The starting design was a 71-residue minibinder, a short strand followed by four helices, modelled against a bacterial HTH deoR-type domain-containing protein.

Target: MKGSERRKELIGWLETEGSLSLLDIVERFGISKMTAHRDLEALEARHALKRIHGGAVALEKPATAPAAATAAPLPSFTGTAQGSCVICFRPTGQHLLYSLTLNNGEQRLTCCPHCGVSAHLMLGDQVAMALTADYLTGRPHPVQGSFFVLGSAAVPCCRPSILTFEDQAMAQRFQTGFGGTLGRLEDAIGYLQEEMSLHREGEGCPHCAGQARRD

Starting design: QAYNMSHHYFLYLMSKLMSDEDWNDFMDDEFEQATGSAEEKRQQVIEAVQEEYPDVFEEIIEKYEEKKRRR

Structure prediction before any mutation:
Amino acid sequence: MKGSERRKELIGWLETEGSLSLLDIVERFGISKMTAHRDLEALEARHALKRIHGGAVALEKPATAPAAATAAPLPSFTGTAQGSCVICFRPTGQHLLYSLTLNNGEQRLTCCPHCGVSAHLMLGDQVAMALTADYLTGRPHPVQGSFFVLGSAAVPCCRPSILTFEDQAMAQRFQTGFGGTLGRLEDAIGYLQEEMSLHREGEGCPHCAGQARRD
Amino acid sequence: QAYNMSHHYFLYLMSKLMSDEDWNDFMDDEFEQATGSAEEKRQQVIEAVQEEYPDVFEEIIEKYEEKKRRR
């Protein structure tokens, strides 16, 4: 059984029972205690249930995406900048953060605009808004208004480098000094579609490396 | 046989070959279940695609090999 199918079934079962123990979950699905813990953790993070010692309880009302309230917050990474990158799994932080908020209100964090634009491309119209940090000031700003420097000599995270700036003039000055191509989000998406798969053998980005095997 | 490709390219091809619902469910599962270093987690994702979506995995490999021949 796929993990997503198991979690959907677990939610339905929990709603019927009101509460479930960890052992109930382990026995029902034939999974390890570790897997059951991870399921409960994932579902709690999505506001689908509340974890208790040794199990979980149903919420008094179903978890819902925050309505327009998430569309109202000022550009800020307060309390939401630390986590793991949804693309490459590296830790995230404020200085290079590229954060996506989906139409359902869920948030996805990425470690830098390279992974951020990649996630944006893959999620497509599911992205309601995105915030990125200005590379020079750290100030969060909407991705729609951001200026991108693509492929500069400055590579603070993933390669090829994608850096974002709130101010066009500063992006131009950076590009003059460090190279790369100026653009907007659409240019960054096109850049990645053409360039992202280039050099994965020994020379590729260590944050982006992967190996598929066929026996 | 081993295929060294960008993790971004692998995920991108996968996203084009799956419904949005299946893609999101799979990635949420792997994001929560994967363990170890970032590199180990990326490998677990690739292995999970091969196990759970073998037809998608094979098509990704075909696309990668086709692209490689044109470089």
């Amino acid at each position: 059984m796929k993990g997503s199918e198991r979690r959907k079934e677990l939610i339905g079962w929990l709603e019927t029972e009101g509460s479930l123990s960890l052992l109930d979950i382990v026995e029902r699905f034939g999974i390890s205690k570790m897997t059951a813990h991870r399921d409960l953790e994932a579902l709690e993070a999505r506001h689908a249930l509340k974890r208790i010692h040794g199990g979980a309880v149903a919420l008094e009302k179903p978890a819902t995406a925050p309505a327009a309230a998430t569309a109202a917050p000022l550009p800020s990474f307060t309390g939401t900048a630390q986590g793991s990158c949804v693309i490459c799994f590296r830790p995230t932080g404020q200085h290079l953060l590229y954060s996506l908020t989906l139409n359902n209100g869920e948030q996805r964090l990425t470690c830098c605009p390279h992974c951020g634009v990649s996630a944006h491309l893959m999620l497509g119209d599911q992205v309601a808004m995105a915030l990125t940090a200005d590379y020079l000031t750290g100030r969060p700003h909407p991705v729609q208004g951001s200026f991108f420097v693509l492929g500069s000599a400055a590579v603070p995270c993933c390669r090829p480098s994608i850096l974002t700036f709130e101010d066009q003039a500063m992006a131009q000055r950076f590009q003059t000094g460090f190279g790369g191509t100026l653009g907007r989000l659409e240019d960054a998406i096109g850049y990645l579609q053409e360039e992202m798969s280039l050099h994965r053998e020994g020379e590729g980005c260590p944050h982006c490396a992967g190996q598929a095997r066929r026996d | 046989q081993a295929y060294n490709m960008s993790h971004h390219y692998f995920l991108y091809l996968m996203s084009k070959l799956m419904s949005d619902e299946d893609w999101n469910d799979f990635m949420d599962d792997e994001f929560e279940q994967a363990t170890g270093s970032a590199e180990e987690k990326r490998q677990q994702v690739i292995e999970a695609v091969q196990e759970e979506y073998p037809d998608v995995f094979e098509e990704i490999i075909e696309k990668y090999e086709e692209k490689k021949r044109r470089r």

The binder's strand paired with the target's Gly210 to Arg214. Its first helix lay against the target's Ile87, His114, Met122 and Met196, while the second and third flanked the target's Phe89. Every structure and outcome here came from computation, not experiment. Each step altered the template, the best design so far; swapped residues belong to the binder, and the partners they touch to the target.

The first step combined Ala2Val, Asn4Gly and Tyr9Phe. Ala2 had rested on Gln211 and Arg213, Asn4 had hydrogen-bonded to Gln211, and Tyr9 had touched Met196. The design ranked worse. Phe9 reached Leu198 as well, but Val2 and Gly4 made no lasting contact, and the binder shifted, losing part of its strand pairing. Flexible glycine may have loosened the strand.

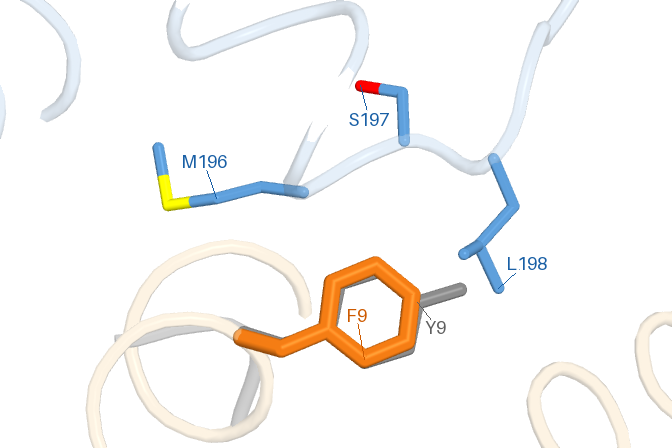
Tyr9Phe beside the target's Met196, Ser197 and Leu198, with the old side chain gray, the new one orange and target residues blue. Here and below, any dashes link polar atoms that lie close in one sampled model; a bond that most other predictions lack is treated as absent in the text.

Next came Tyr9Pro, Gln43Met and Lys67Arg. Tyr9 had lain on Met196, Gln43 had bonded to Gln211's backbone, and Lys67 had grazed Ser197. Predicted affinity was far lower, and the binder could not be placed reliably. Proline, lacking a backbone NH, may have disrupted the first helix.

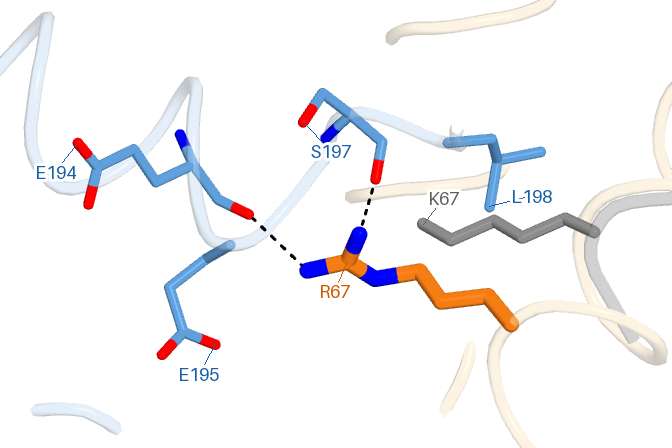
Lys67Arg near the target's Glu194, Glu195, Ser197 and Leu198.

Met5Ile, Asp20Asn and Phe31Gln followed. Met5 had paired with Gly210, Asp20 had touched Gln126, and Phe31 had covered Ser84, Val86 and Phe89. This was a predicted gain, and the design became the template. Ile5 kept the pairing, and Asn20 added a backbone hydrogen bond to Gln126. Gln31 still touched Phe89 while bonding to Ser84 and Cys85's backbone, suggesting that an amide suited this partly polar patch.

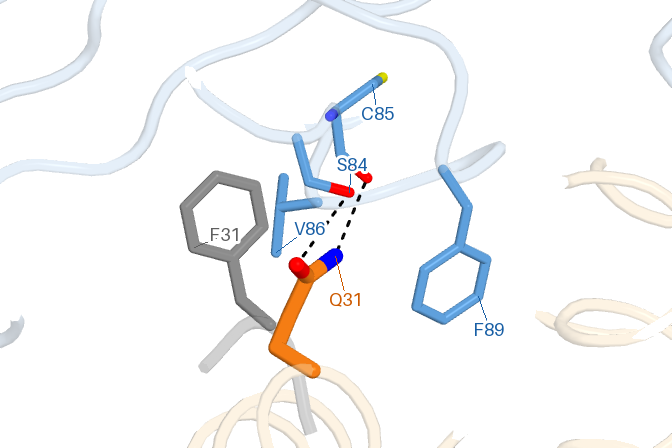
Phe31Gln with the target's Ser84, Cys85, Val86 and Phe89.

The next step made Asp28Glu, Phe57Ile and Glu65Lys. In this template, Asp28 had formed salt bridges with Arg7 and Arg46, Phe57 had leaned on Ala212, and Glu65 had brushed Arg214. The design came out far behind in the prediction. Glu28 paired with Arg108, close to the like-charged Glu106, while Ile57 and Lys65 had no stable partner. Losing the phenylalanine ring may have left the paired strands less supported.

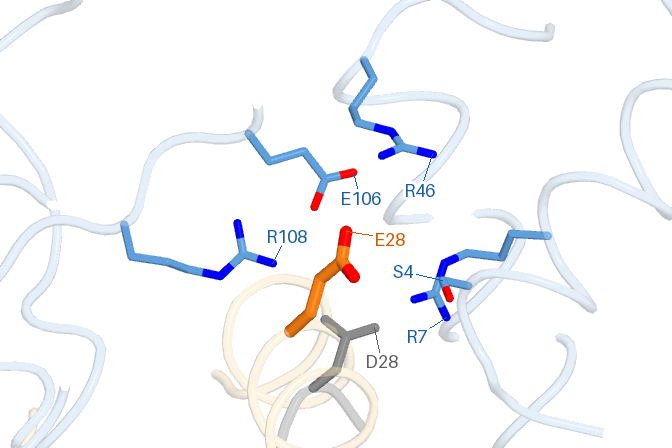
Asp28Glu among the target's Arg7, Arg46, Glu106 and Arg108.

His8Asn and Ala38Pro came next. His8 had sat among Ile87, His114, Cys115 and Cys208, and Ala38 against Phe89 and Arg90. The pair was predicted to boost binding and was carried forward. Asn8 hydrogen-bonded to His114 and Ser118, perhaps fitting this polar pocket better than a ring. Pro38 kept alanine's partners and may have steadied the start of the third helix, where proline is readily tolerated.

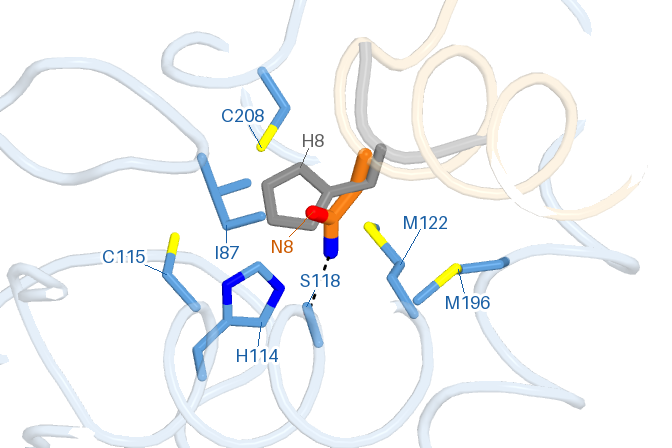
His8Asn with the target's Ile87, His114, Ser118 and Cys208.

Then came Ser15Tyr, Met27Ile and Glu32Asp. Ser15 had touched Met122, Met27 had skimmed Val86, and Glu32 had lacked a regular partner. The predicted loss was large. Tyr15 and Ile27 kept the same neighbours, and Asp32 bridged to Arg7 but approached the like-charged Asp39. The binder's Asn20 lost hold of Gln126, possibly because the bulky tyrosine pushed that region away.

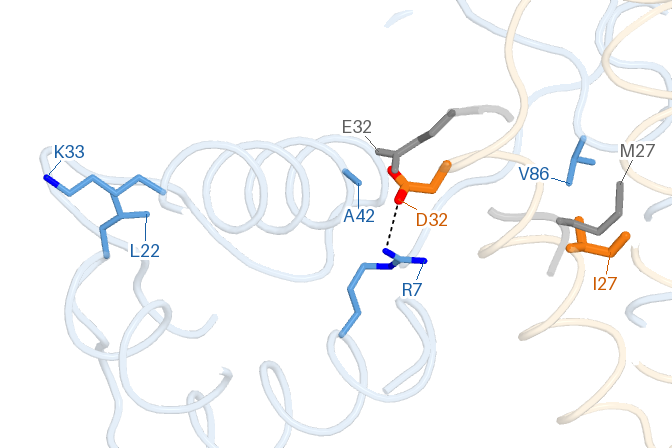
Glu32Asp and Met27Ile with the target's Arg7, Ala42 and Val86.

Another step joined Ile5Met, Met27Arg and Gln31His. Ile5 had paired with Gly210, Met27 had grazed Val86, and Gln31 had engaged Cys85 and Phe89. It ranked far worse. Met5 lost the pairing and Arg27 hardly reached Val86, although His31 bonded to the backbone of Ser84 and Cys85. Both replacements of Met27 had now accompanied large losses, hinting at a role, perhaps in the binder's own fold, that its contacts did not reveal.

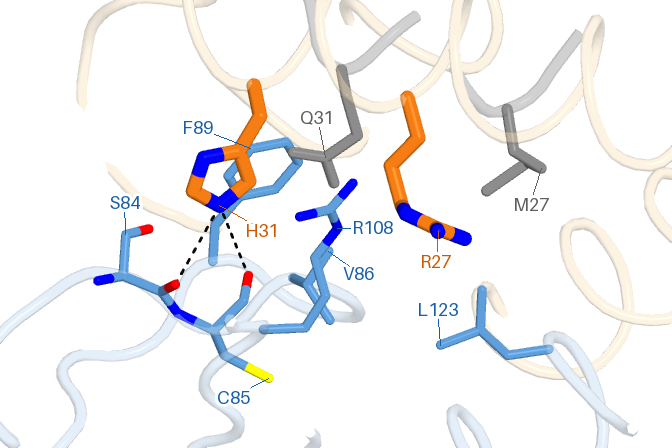
Gln31His and Met27Arg with the target's Ser84, Cys85, Val86 and Phe89.

Tyr9Ile, Tyr12Phe and Gln50Trp were tried together. Tyr9 had rested on Met196, Tyr12 on Leu121, Met122 and Met196, and Gln50 had bonded to Arg213's backbone. They were predicted to diminish binding sharply. No dependable binding arrangement emerged, leaving the cause open, though every replacement of Tyr9 had accompanied a loss.

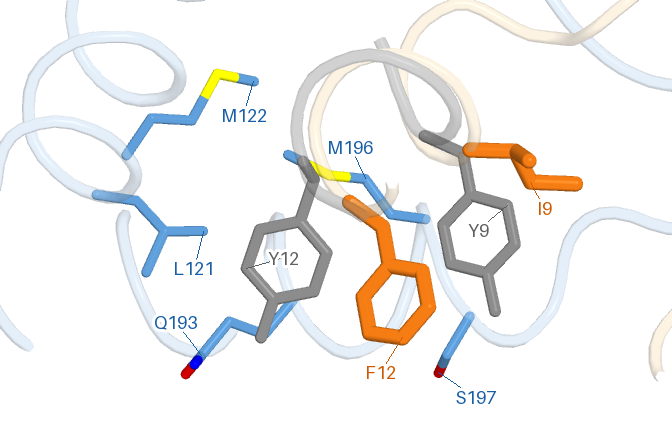
Tyr12Phe and Tyr9Ile, laid onto the earlier pose, with the target's Leu121, Met122 and Met196.

The following step made Tyr3Phe, Asn8Gln and Leu11Phe. Tyr3 had paired with Ala212, Asn8 had bonded to His114 and Ser118, and Leu11 had touched Ile87 and Met122. Predicted affinity was lower. Phe3 stayed paired and Phe11 also reached Phe89, but Gln8 gave up His114, keeping Ser118 and touching Met196 and Cys208. Larger side chains may have crowded this face of the first helix.

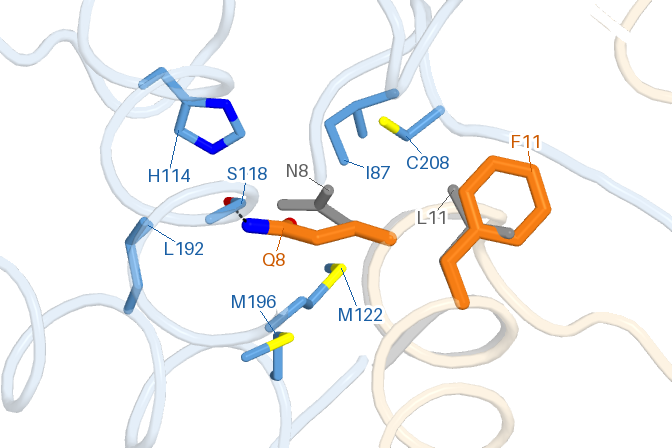
Asn8Gln and Leu11Phe with the target's Ile87, His114, Ser118 and Met122.

Asn4Leu, Asn24Glu and Lys67Asn each replaced a hydrogen-bonding residue: Asn4 had bonded to Glu201 and Gln211, Asn24 to Gln126, and Lys67 to His199's backbone. The design came out behind in the prediction. Glu24 held Gln126, but Leu4 and Asn67 only brushed the target, and the binder's Asn20 lost a bond to Gln126. The missing polar links probably contributed.

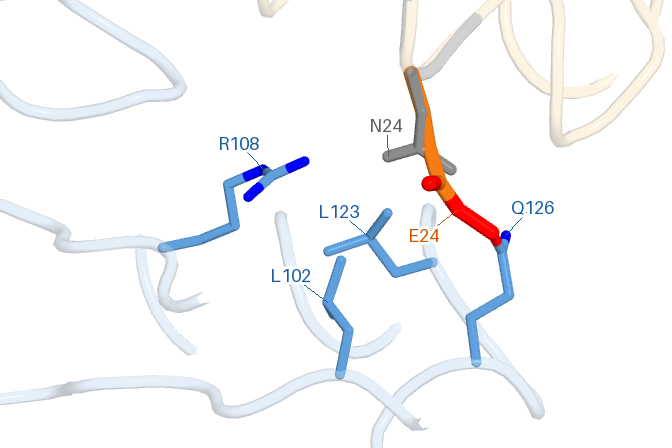
Asn24Glu near the target's Arg108, Leu123 and Gln126.

Ala2Tyr and Pro38Trp came next. Ala2 had lightly touched the target's strand, and Pro38 had lain on Phe89 and Arg90. The result was a predicted loss. Tyr2 settled on Gln211 and Arg213, and Trp38 extended to Pro206 and His207. These added contacts did not explain the outcome; proline's rigidity may have mattered more than coverage.

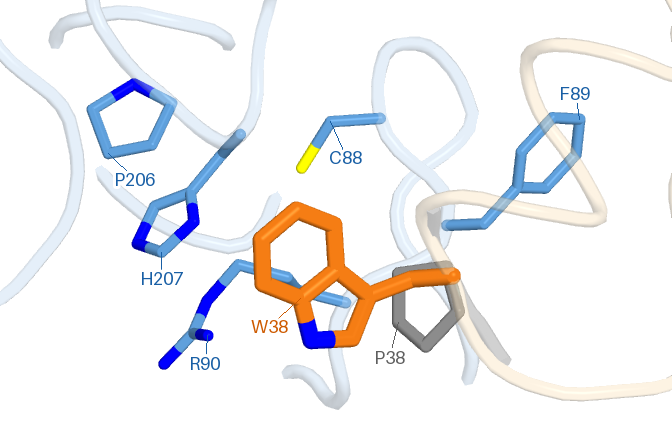
Pro38Trp with the target's Phe89, Arg90, Pro206 and His207.

Leu11Val, Glu30Met and Arg71Gln followed. Leu11 had touched Ile87 and Met122, Glu30 had barely reached Phe89, and Arg71 had held no steady contact. This design ranked better and became the template. Val11 kept only Met122, Met30 lay against Phe89, and Gln71 bonded to His199's backbone while touching Arg200. Methionine plausibly suited the aromatic ring better than a carboxylate, and neutral glutamine could approach arginine without repulsion, though no swap was tested alone.

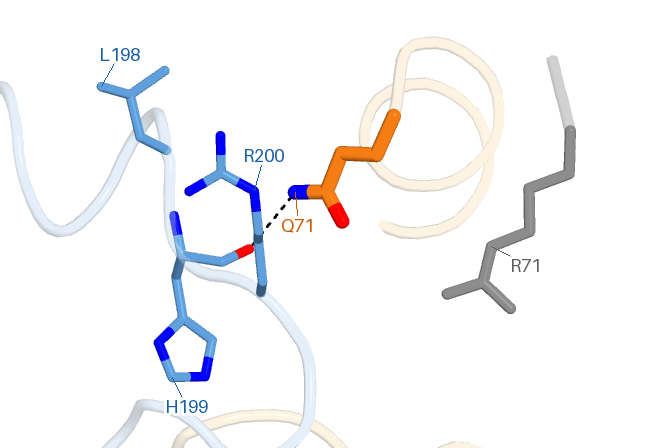
Arg71Gln with the target's Leu198, His199 and Arg200.

The next step made Tyr3Glu, Gln33Val and Lys67Ser. Tyr3 had bonded to Ala212 and Arg214, Gln33 had lacked a consistent partner, and Lys67 had bonded to the backbone of Met196 and Ser197. Predicted affinity was essentially unchanged, so the template stayed. Glu3 lost the pairing, while Val33 met Arg7 and Ala42, and Ser67 bonded to Arg200. The new contacts may have offset the old.

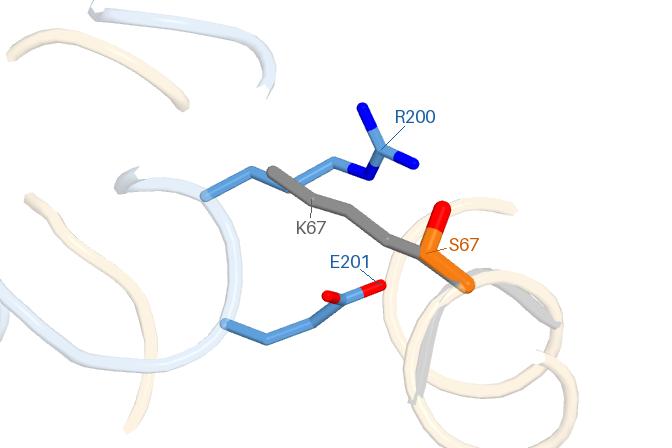
Lys67Ser with the target's Arg200 and Glu201.

Ile5Thr, Glu62Asn and Glu65Gln were then combined. Ile5 had paired with Gly210, and both glutamates had grazed Arg214. The design ranked about level, and the template was kept. Thr5 touched Met196, while Asn62 and Gln65 found no steady partner. The binder shifted and lost strand pairing, but its Asn8 regained Ser118 and its Tyr3 met Arg159, which may have compensated.

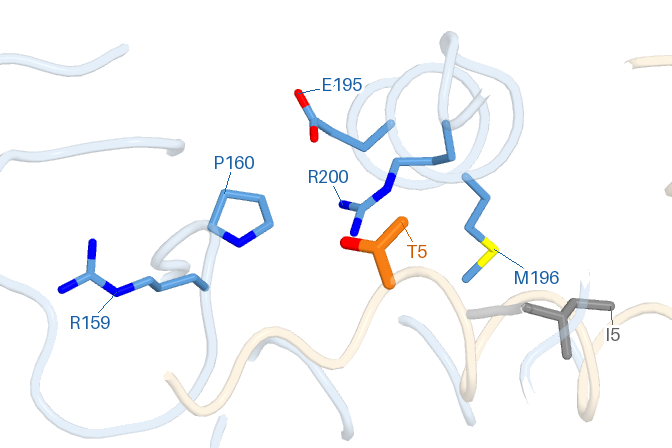
Ile5Thr near the target's Arg159, Met196 and Arg200.

Asp28Asn and Lys41Gln followed. Asp28 had formed a salt bridge with Arg108, near Glu106, and Lys41 had lain on Phe89. They were predicted to diminish binding. Asn28 touched Arg108 without the charge pairing, and Gln41 stayed on Phe89, but the binder's Met30 slipped off that ring. The salt bridge may have been worth more than relief from Glu106's repulsion.

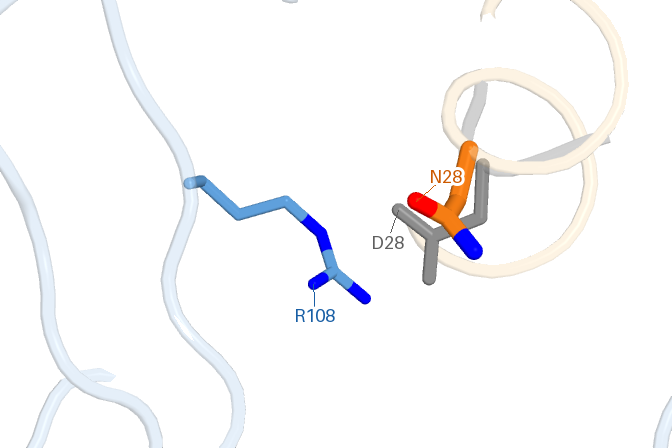
Asp28Asn beside the target's Arg108.

The best design overall carried Met5Ile, His8Asn, Leu11Val, Asp20Asn, Glu30Met, Phe31Gln, Ala38Pro and Arg71Gln. Its predicted affinity was far higher than the starting design's, and its interface was modelled with confidence.

Final design: QAYNISHNYFVYLMSKLMSNEDWNDFMDDMQEQATGSPEEKRQQVIEAVQEEYPDVFEEIIEKYEEKKRRQ

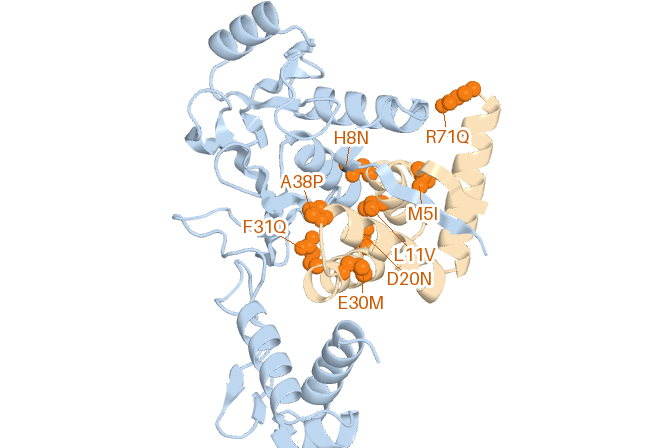
The final complex, with the target pale blue, the binder pale orange and side chains that differ from the start as orange spheres.

Because swaps came in groups, the preferences at individual positions remain inferences. The predictions favored surrounding the target's Phe89 with the binder's Met30, Pro38, Lys41, Arg42 and Val45, and covering the target's Met122 and Met196 with aromatic Tyr9, Tyr12 and Trp23, alongside compact Val11 and Ser15. Polar sites favored binder amides: Asn8 at His114, Asn20 and Asn24 at Gln126, Gln31 at Ser84 and Cys85, and Gln71 at His199. The binder's Asp28 supplied a short acidic partner for the target's Arg108. Its strand, with Asn4 and Ile5, paired along the target's Gly210 to Arg214, with Phe57 nearby, although some pairing could be lost without a predicted cost. The predictions argued against bulky side chains at binder positions 8, 11, 15 and 38, proline within the first helix, and replacing Asn4, Tyr9, Met27 or Asp28.